User: The target is the cyclic-phosphate processing receiver domain-containing protein from Erysipelotrichales, and the sequence may be only one domain of it. The binder is a nanobody, and both chains are numbered sequentially.
Target: MKKIFVDDKRTFSAAKKYGYNCVRTYQQCITLLSVFKDIDAINLDYDLGGEETGLDILIYMKQNNIKVREIYIHSTHLEGVKEMEKFIKYNFKDVDYLYCPYSE
Starting nanobody: DVQLVESGGGLVQAGGSLGLSCAASGTISKFYIMGWYRQAPGKQREMVATSSIYGRTKYADSAKGRFTISRDNAKNTVYLQMNSLKPEDTAVYYCNYRAKGPFIPSEDYWGQGTQVTVSS

Predicted complex (target, then binder):
Amino acid sequence: MKKIFVDDKRTFSAAKKYGYNCVRTYQQCITLLSVFKDIDAINLDYDLGGEETGLDILIYMKQNNIKVREIYIHSTHLEGVKEMEKFIKYNFKDVDYLYCPYSE
Amino acid sequence: DVQLVESGGGLVQAGGSLGLSCAASGTISKFYIMGWYRQAPGKQREMVATSSIYGRTKYADSAKGRFTISRDNAKNTVYLQMNSLKPEDTAVYYCNYRAKGPFIPSEDYWGQGTQVTVSS
């Protein structure tokens, strides 16, 4: 199972229980994506504590032809979520997407 | 378990309108998608419209501009308003409930279906 959860602050306990590979930063996330290349799920935050955001992860995934079956967003950053959703709509048409803010 | 109670459907002339309703009850997930699928004779069941609990909607191309999905989260109910109906919309319409989220098992429930017939 290749599932990625990215969040710079939240605890990883629930995500790890459900088999997610958990990372804190943009760079850590793209490193995993570069190794896996084909993943079952990714669960994104918008703000990652640095210059890059969850939108930048989606852009990386599209530019590098990362296969993904499910995309979740847990962020409560409304403008960021809208931008990410727009990108998903146009670039990941066959992906099963759901907005699931602040689980737990 | 989840139970679905559908209502609506029937016979209508082309250009007419119908409303469908589906209420979910039982053990309701924190995150779920409800919506409507349809199946015409000899065809595969196809998505018509879906809505997540946070109001994110999807529409089939054939439904865009004519059909509107809406929800009442307090009642765990979705509605499908179908306008400008065409004979091609004739099908059995099924309500679907799908528990979905990053930290929950996926589960599907289907209604018994309601016939929508659009005469020319």
Where does the nanobody sit, and what holds it there?

Expert: The site is mostly strand and loop. Target Y97, L98 and Y99 lead into C100, P101 and Y102, with acidic E70, E85 and D96 nearby. To one side, target F5, A14, A15, Y18 and Y20 form a greasy patch. Everything here is computed: the structures are models, and the outcomes are predicted changes in binding, not measured ones.

In the starting nanobody, CDR1 places F31 on target C100 and I33 on L98. In CDR2, Y54 packs against Y99 and P101, while R56 makes a salt bridge with E85. In CDR3, K100 forms salt bridges with E70 and D96, P102 lies against Y72 and C100, and F103 fills the greasy patch. This is the first reference.

User: Trial 1 is Y54F+G101M. Y54 packs on target Y99 and P101, and G101 only brushes Y72, L98 and C100. What happens?

Expert: A large predicted loss, so the reference stands. The model finds no dependable placement for this variant, so there are no new contacts to read. The pair leaves open which mutation does the harm.

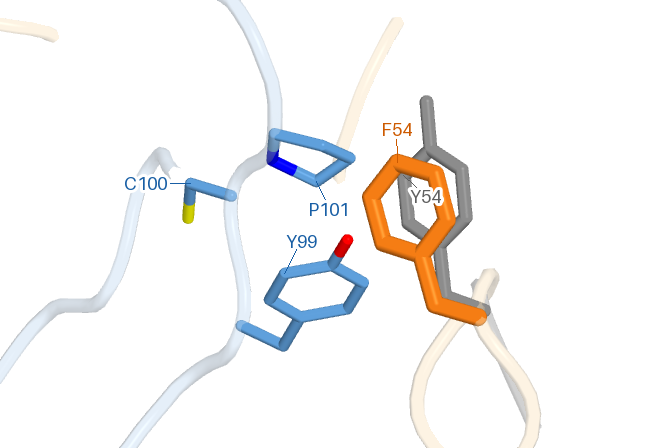
Y54F, with the old side chain in gray, the new one in orange and target Y99, C100 and P101 in blue; the variant is laid onto the earlier design's pose. Here and below, any dashes link polar atoms that lie close in one sampled model; the discussion ignores those that don't recur across predictions.

User: Trial 2 is K30R+R56N. K30 has no steady contact with the target. R56 packs on target E85 and Y99 and pairs its charge with E85. Does the interface miss that arginine?

Expert: No, the double mutant is a better predicted binder and becomes the reference. N56 hydrogen-bonds to target E85 and packs on Y97, while R30 still finds no steady partner. A salt bridge gives way to a hydrogen bond, so the contacts alone don't explain the gain.

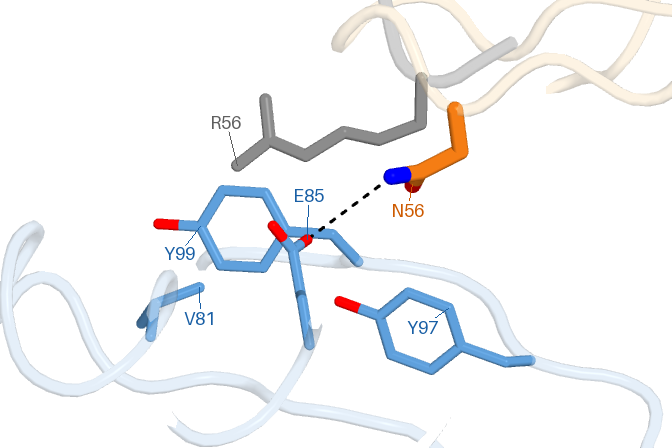
R56N, with target V81, E85, Y97 and Y99.

User: Trial 3 is F31W, alone. In the reference, F31 packs on target C100 and P101. What does tryptophan do there?

Expert: It brings a predicted gain, and W31 is carried forward. W31 packs on target C100 and Y102 and hydrogen-bonds to the backbone of P101, and N56 adds a hydrogen bond to the backbone of Y99. Two contacts disappear: the R98 salt bridge with D96 and the P102 backbone hydrogen bond to Y20. A likely reason for the gain is that tryptophan offers a larger aromatic surface.

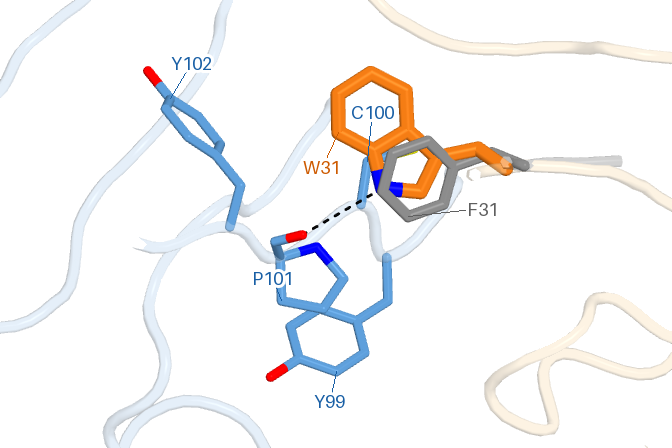
F31W, with target Y99, C100, P101 and Y102.

User: Trial 4 is Y32N+E107K. Neither old residue has a steady target contact. Does the pair matter?

Expert: Hardly: predicted binding is about level with the reference, which stays as it is. N32 and K107 don't reach the target steadily either, which fits the flat result.

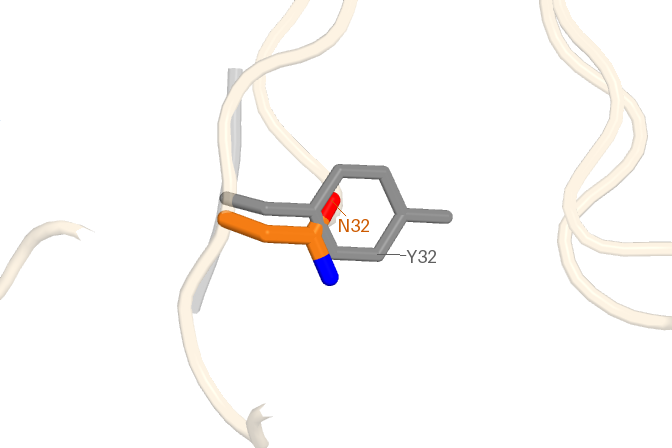
Y32N, with no target residue close enough to be drawn.

User: Trial 5 is Y54A+N56S. Y54 packs on target Y99 and P101. N56 hydrogen-bonds to E85 and to the backbone of Y99. Can smaller side chains do the job?

Expert: Not in this pair, which is a much poorer predicted binder; the reference is unchanged. A54 makes only slight contact with target Y99 and P101, and S56 holds nothing steadily. W31 also loses its hydrogen bond to P101, though R30 now packs on Y102. The shorter side chains probably leave too little contact, but the two effects can't be separated.

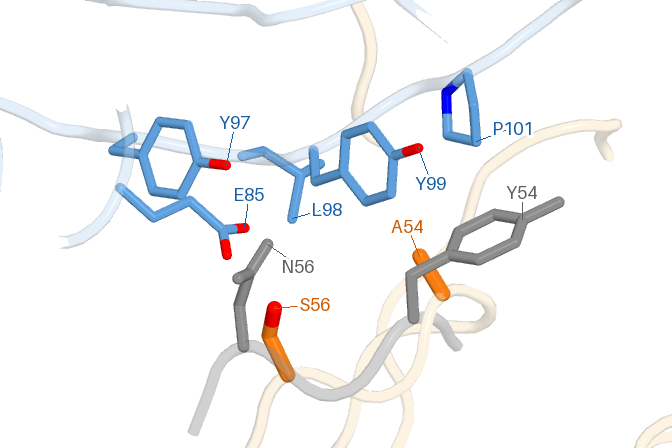
Y54A and N56S, with target E85, Y97, L98, Y99 and P101.

User: Trial 6 is R30K+Y32N. R30 grazes target Y102, and Y32 has no steady contact. What does this pair do?

Expert: It gives a predicted gain and becomes the reference, now with K30, N32, W31 and N56. Neither K30 nor N32 has a steady target contact, so the interface doesn't explain the improvement. Y32N also appeared in trial 4, where the pair changed little.

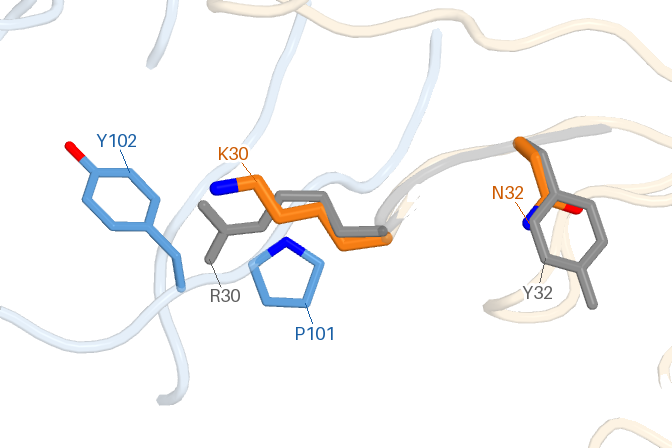
R30K and Y32N, with target P101 and Y102.

User: Trial 7 is W31Y+N56L. W31 packs on target C100, P101 and Y102 and hydrogen-bonds to the P101 backbone. N56 hydrogen-bonds to E85 and to the Y99 backbone. Is this a fair exchange?

Expert: The prediction says no, with a large loss, and the reference holds. Y31 keeps C100 and the hydrogen bond to P101 but drops the rest. L56 packs on target Y97 without either hydrogen bond, as expected of a nonpolar side chain. P102 also comes away from Y20. Blame can't be divided from this trial alone.

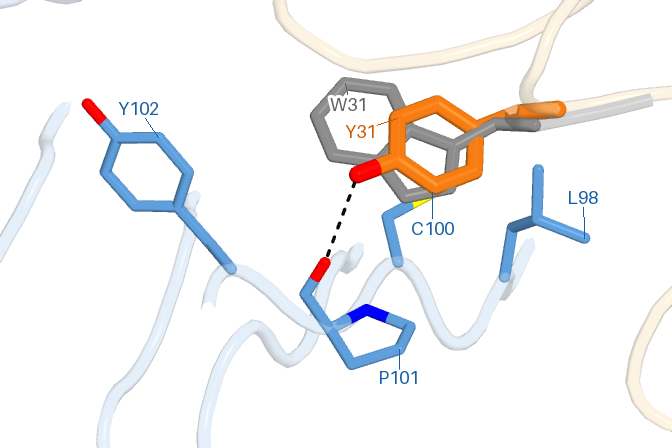
W31Y, with target L98, C100, P101 and Y102.

User: Trial 8 is N56S+P102A. N56 has the same two hydrogen bonds, and P102 packs on target Y20, N43, Y72 and C100. What follows?

Expert: Predicted binding drops sharply, and the reference stays. S56 merely grazes target Y97. A102 packs only on Y72, though its backbone hydrogen-bonds to Y20, and W31 loses its hydrogen bond to P101. Both new side chains are smaller, which may account for the thinner contact.

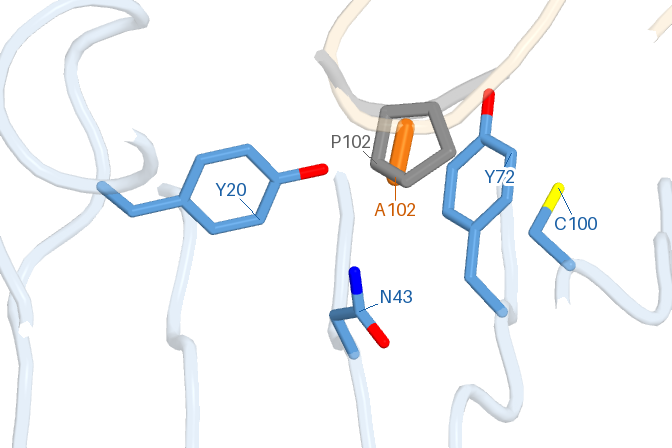
P102A, with target Y20, N43, Y72 and C100.

User: Trial 9 is W31Y+F103P. W31 covers target C100, P101 and Y102, with its hydrogen bond to P101. F103 packs on F5, A14, A15, Y18, Y20 and Y102. Does the nanobody stay put?

Expert: It doesn't: the modelled pose shifts, and the variant is a far poorer predicted binder than the reference, which remains. Y31 now packs on target Y99, and P103 reaches only F5, A14 and Y102. Y54 trades Y99 and P101 for E85, and N56 loses E85. I33 and T50 pick up contacts with D96, but these don't make up the difference. Proline lacks the aromatic ring that fills the greasy patch, a plausible part of the problem.

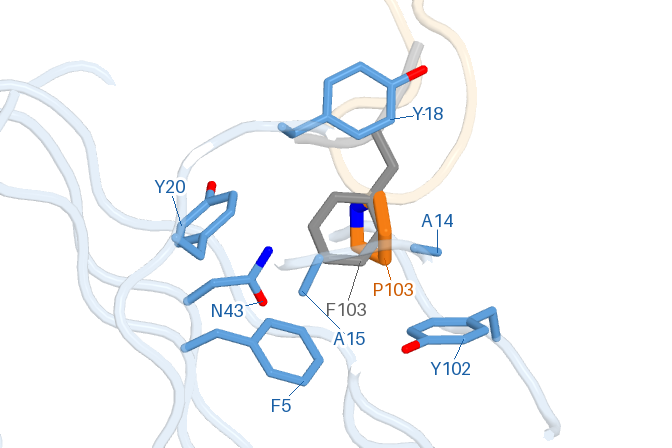
F103P, with target F5, A14, A15, Y18, Y20, N43 and Y102.

User: Trial 10 is Y54R+P102Y. Y54 packs on target Y99 and P101; P102 packs on Y20, N43, Y72 and C100. How do a charged and a bulky replacement fare?

Expert: Together they bring a large predicted loss, and the reference is kept. No trustworthy pose emerges, so new contacts can't be described. Tyrosine is much larger than proline and may not fit at 102, but the pair doesn't test that separately.

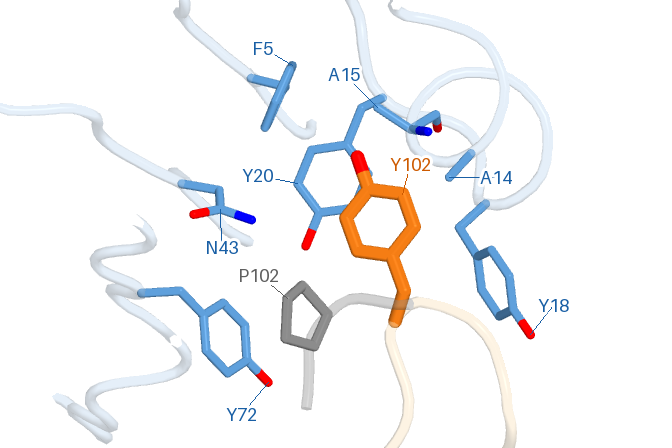
P102Y, laid onto the earlier design's pose, with target F5, A14, A15, Y18, Y20, N43 and Y72.

User: Trial 11 is G101I, on its own. G101 lightly touches target Y72 and C100. Is there room for a side chain?

Expert: Apparently not for this one. The variant is a much poorer predicted binder, its placement is unreliable, and the reference stands. With a single mutation, the loss belongs to G101I; the added bulk is the likely cause.

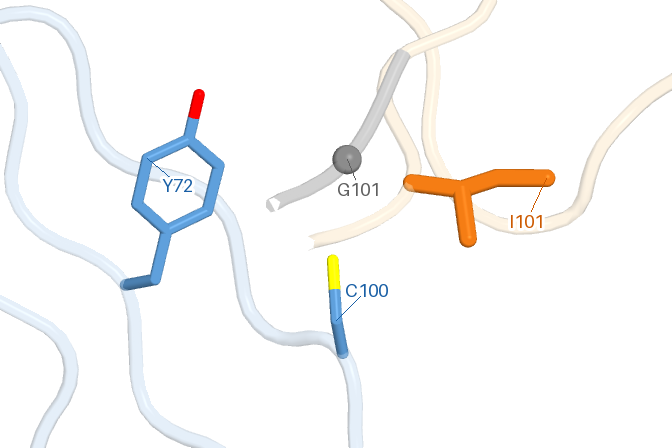
G101I, with target Y72 and C100.

User: Trial 12 is P102Y+I104Y. P102 packs on target Y20, N43, Y72 and C100, while I104 lightly touches Y18. Do two tyrosines help?

Expert: They come with a steep predicted loss, so nothing is carried forward. The model again gives no reliable placement. Extra size in this part of CDR3 may be hard to accommodate, though either tyrosine could be responsible.

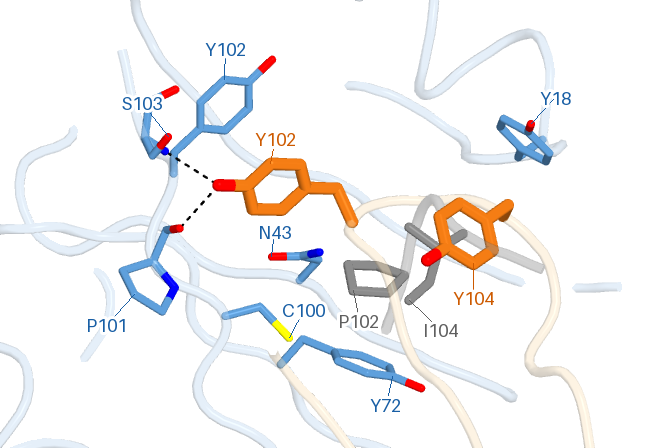
P102Y and I104Y, with target Y18, N43, Y72, C100, P101, Y102 and S103.

User: Trial 13 is Y54T+N56E. Y54 packs on target Y99 and P101. N56 hydrogen-bonds to E85 and to the Y99 backbone. What does an acid do here?

Expert: This pair is far worse in predicted binding, and the reference is untouched. There is no dependable pose to read. A glutamate at 56 would bring negative charge towards target E85, which probably hurts, while threonine lacks tyrosine's aromatic ring.

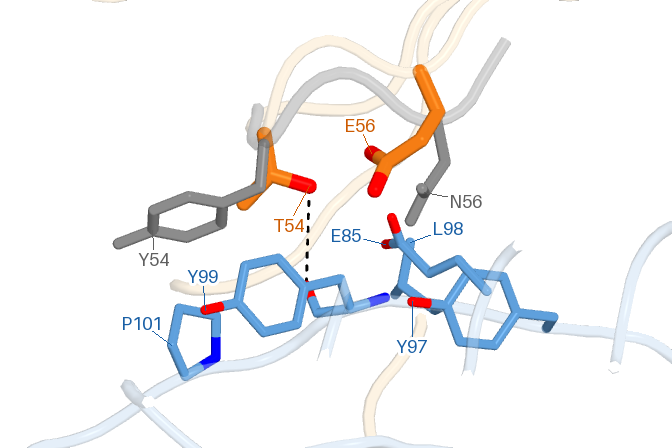
Y54T and N56E, with target E85, Y97, L98, Y99 and P101.

User: Trial 14 is K100A+I104F. K100 forms salt bridges with target E70 and D96 and packs on L98; I104 lightly touches Y18. Can the phenylalanine compensate for the lysine?

Expert: Not according to the prediction, which is a large loss; the reference stays. F104 does pack on target Y18, but A100 only skims C100. P102 gains Y102 and a backbone hydrogen bond to N43, yet stops packing on Y20 and N43, and N56 loses the Y99 backbone. Losing the positive charge beside two acids is the likeliest reason.

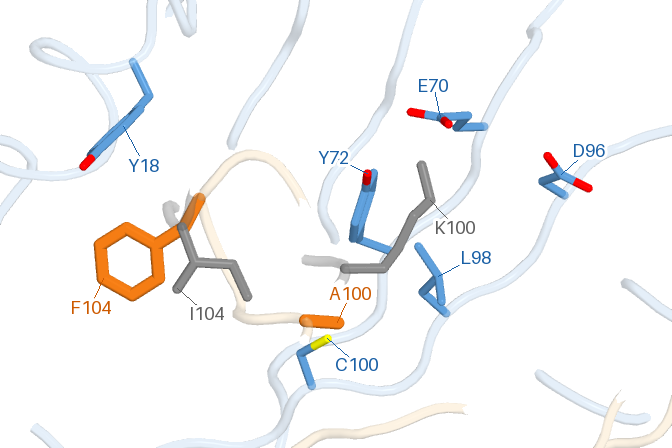
K100A and I104F, with target Y18, E70, Y72, D96, L98 and C100.

User: Trial 15 is W31Y by itself. W31 packs on target C100, P101 and Y102 and hydrogen-bonds to the P101 backbone. Is tyrosine close enough to tryptophan?

Expert: No, it alone causes a large predicted loss, and W31 remains in the reference. Y31 keeps C100 and the hydrogen bond to P101, so that bond isn't sufficient. Packing on P101 and Y102 goes, as do N56's bond to the Y99 backbone and P102's packing on N43. Contacts gained by R98, K100 and P102 don't rescue it. Tyrosine's smaller aromatic surface is the probable reason.

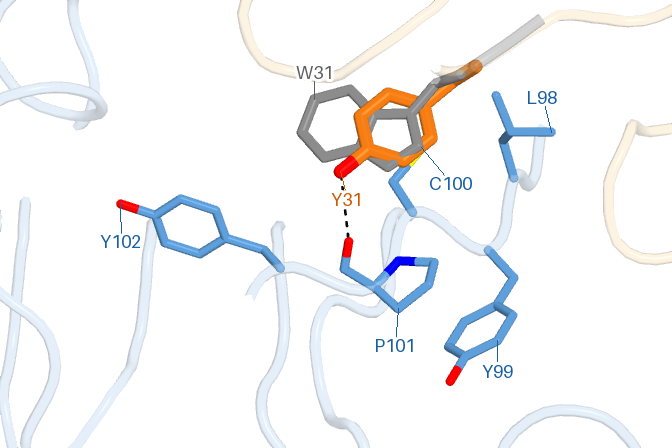
W31Y, with target L98, Y99, C100, P101 and Y102.

User: Trial 16 is N56W+F103I. N56 hydrogen-bonds to target E85 and the Y99 backbone; F103 packs on F5, A14, A15, Y18, Y20 and Y102. Does greasy character suffice?

Expert: This pair is a much poorer predicted binder, so the reference persists. No credible pose is available. Isoleucine is greasy but not aromatic, which may matter at 103, although the bulky W56 could equally be at fault.

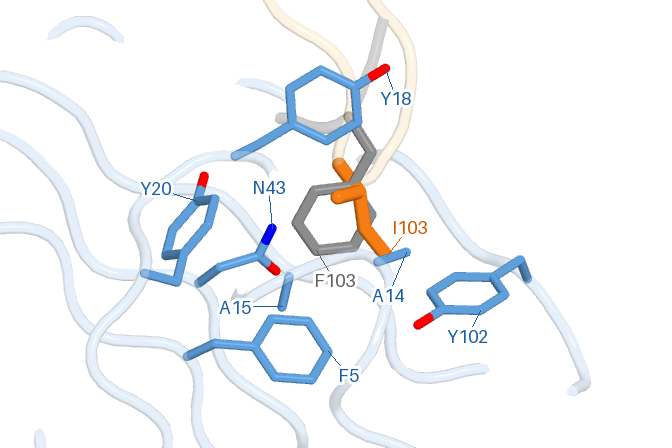
F103I, with target F5, A14, A15, Y18, Y20, N43 and Y102.

User: Trial 17 is N56P+F103W. The old contacts are those of trial 16. Could a larger aromatic serve at 103?

Expert: In this combination the result is another large predicted loss, and the reference is kept. W103 still packs on target F5, A14, A15, Y18 and Y20, swapping Y102 for S103. W31 also gains S103, and K100 packs on D96. P56, however, barely meets E85 and loses both hydrogen bonds, as its nonpolar side chain would suggest. W103 isn't cleared, because the mutations aren't separated.

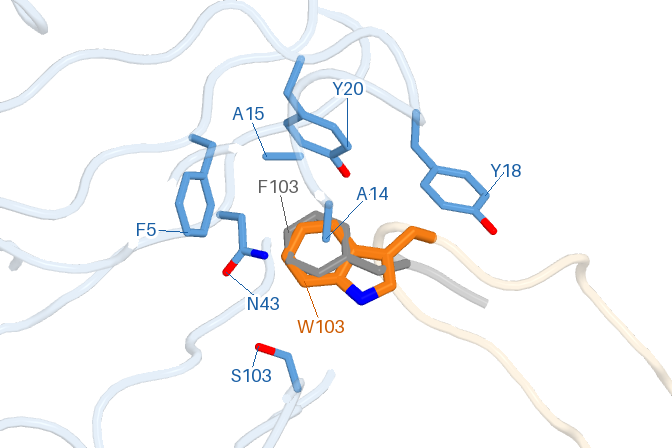
F103W, with target F5, A14, A15, Y18, Y20, N43 and S103.

User: Which design stands at the end?

Expert: The reference from trial 6 does. It differs from the start by F31W, Y32N and R56N, with K30 back to its original lysine, and its predicted gain over the start is large.
Final nanobody: DVQLVESGGGLVQAGGSLGLSCAASGTISKWNIMGWYRQAPGKQREMVATSSIYGNTKYADSAKGRFTISRDNAKNTVYLQMNSLKPEDTAVYYCNYRAKGPFIPSEDYWGQGTQVTVSS

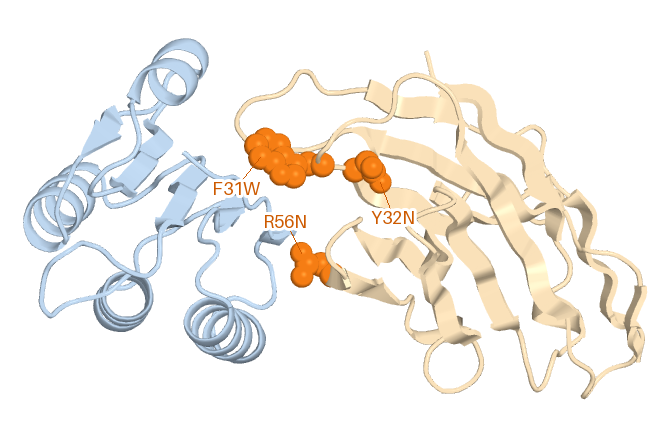
The whole final complex, target pale blue and binder pale orange, with the side chains that differ from the start as orange spheres.

User: So what does this target want from a binder?

Expert: The predictions favor a large aromatic at 31, against target C100, P101 and Y102. Tryptophan beats both phenylalanine and tyrosine there in single-mutation tests. They also favor G101 staying small, since isoleucine alone is costly.

The other lessons are less certain, because the mutations came in pairs. Y54 looks worth keeping against target Y99 and P101: phenylalanine, alanine, arginine and threonine all appear in losing pairs. At 56, a modest polar side chain suits E85 and the Y99 backbone. Asparagine arrived with a gain, while serine, leucine, glutamate, tryptophan and proline all sit in losing pairs.

In CDR3, keep a positive charge at 100 for target E70 and D96, proline at 102 and phenylalanine at 103 for the greasy patch. I33 on L98 and K58, which pairs with D96 in the final model, were never varied. Positions 30 and 32 lack steady contacts, and their part in the gains is unexplained.

Avoid bulk at 101, and be wary of it at 102. Be wary, too, of negative charge near the target's acids and of trimming the side chains that cover its tyrosines.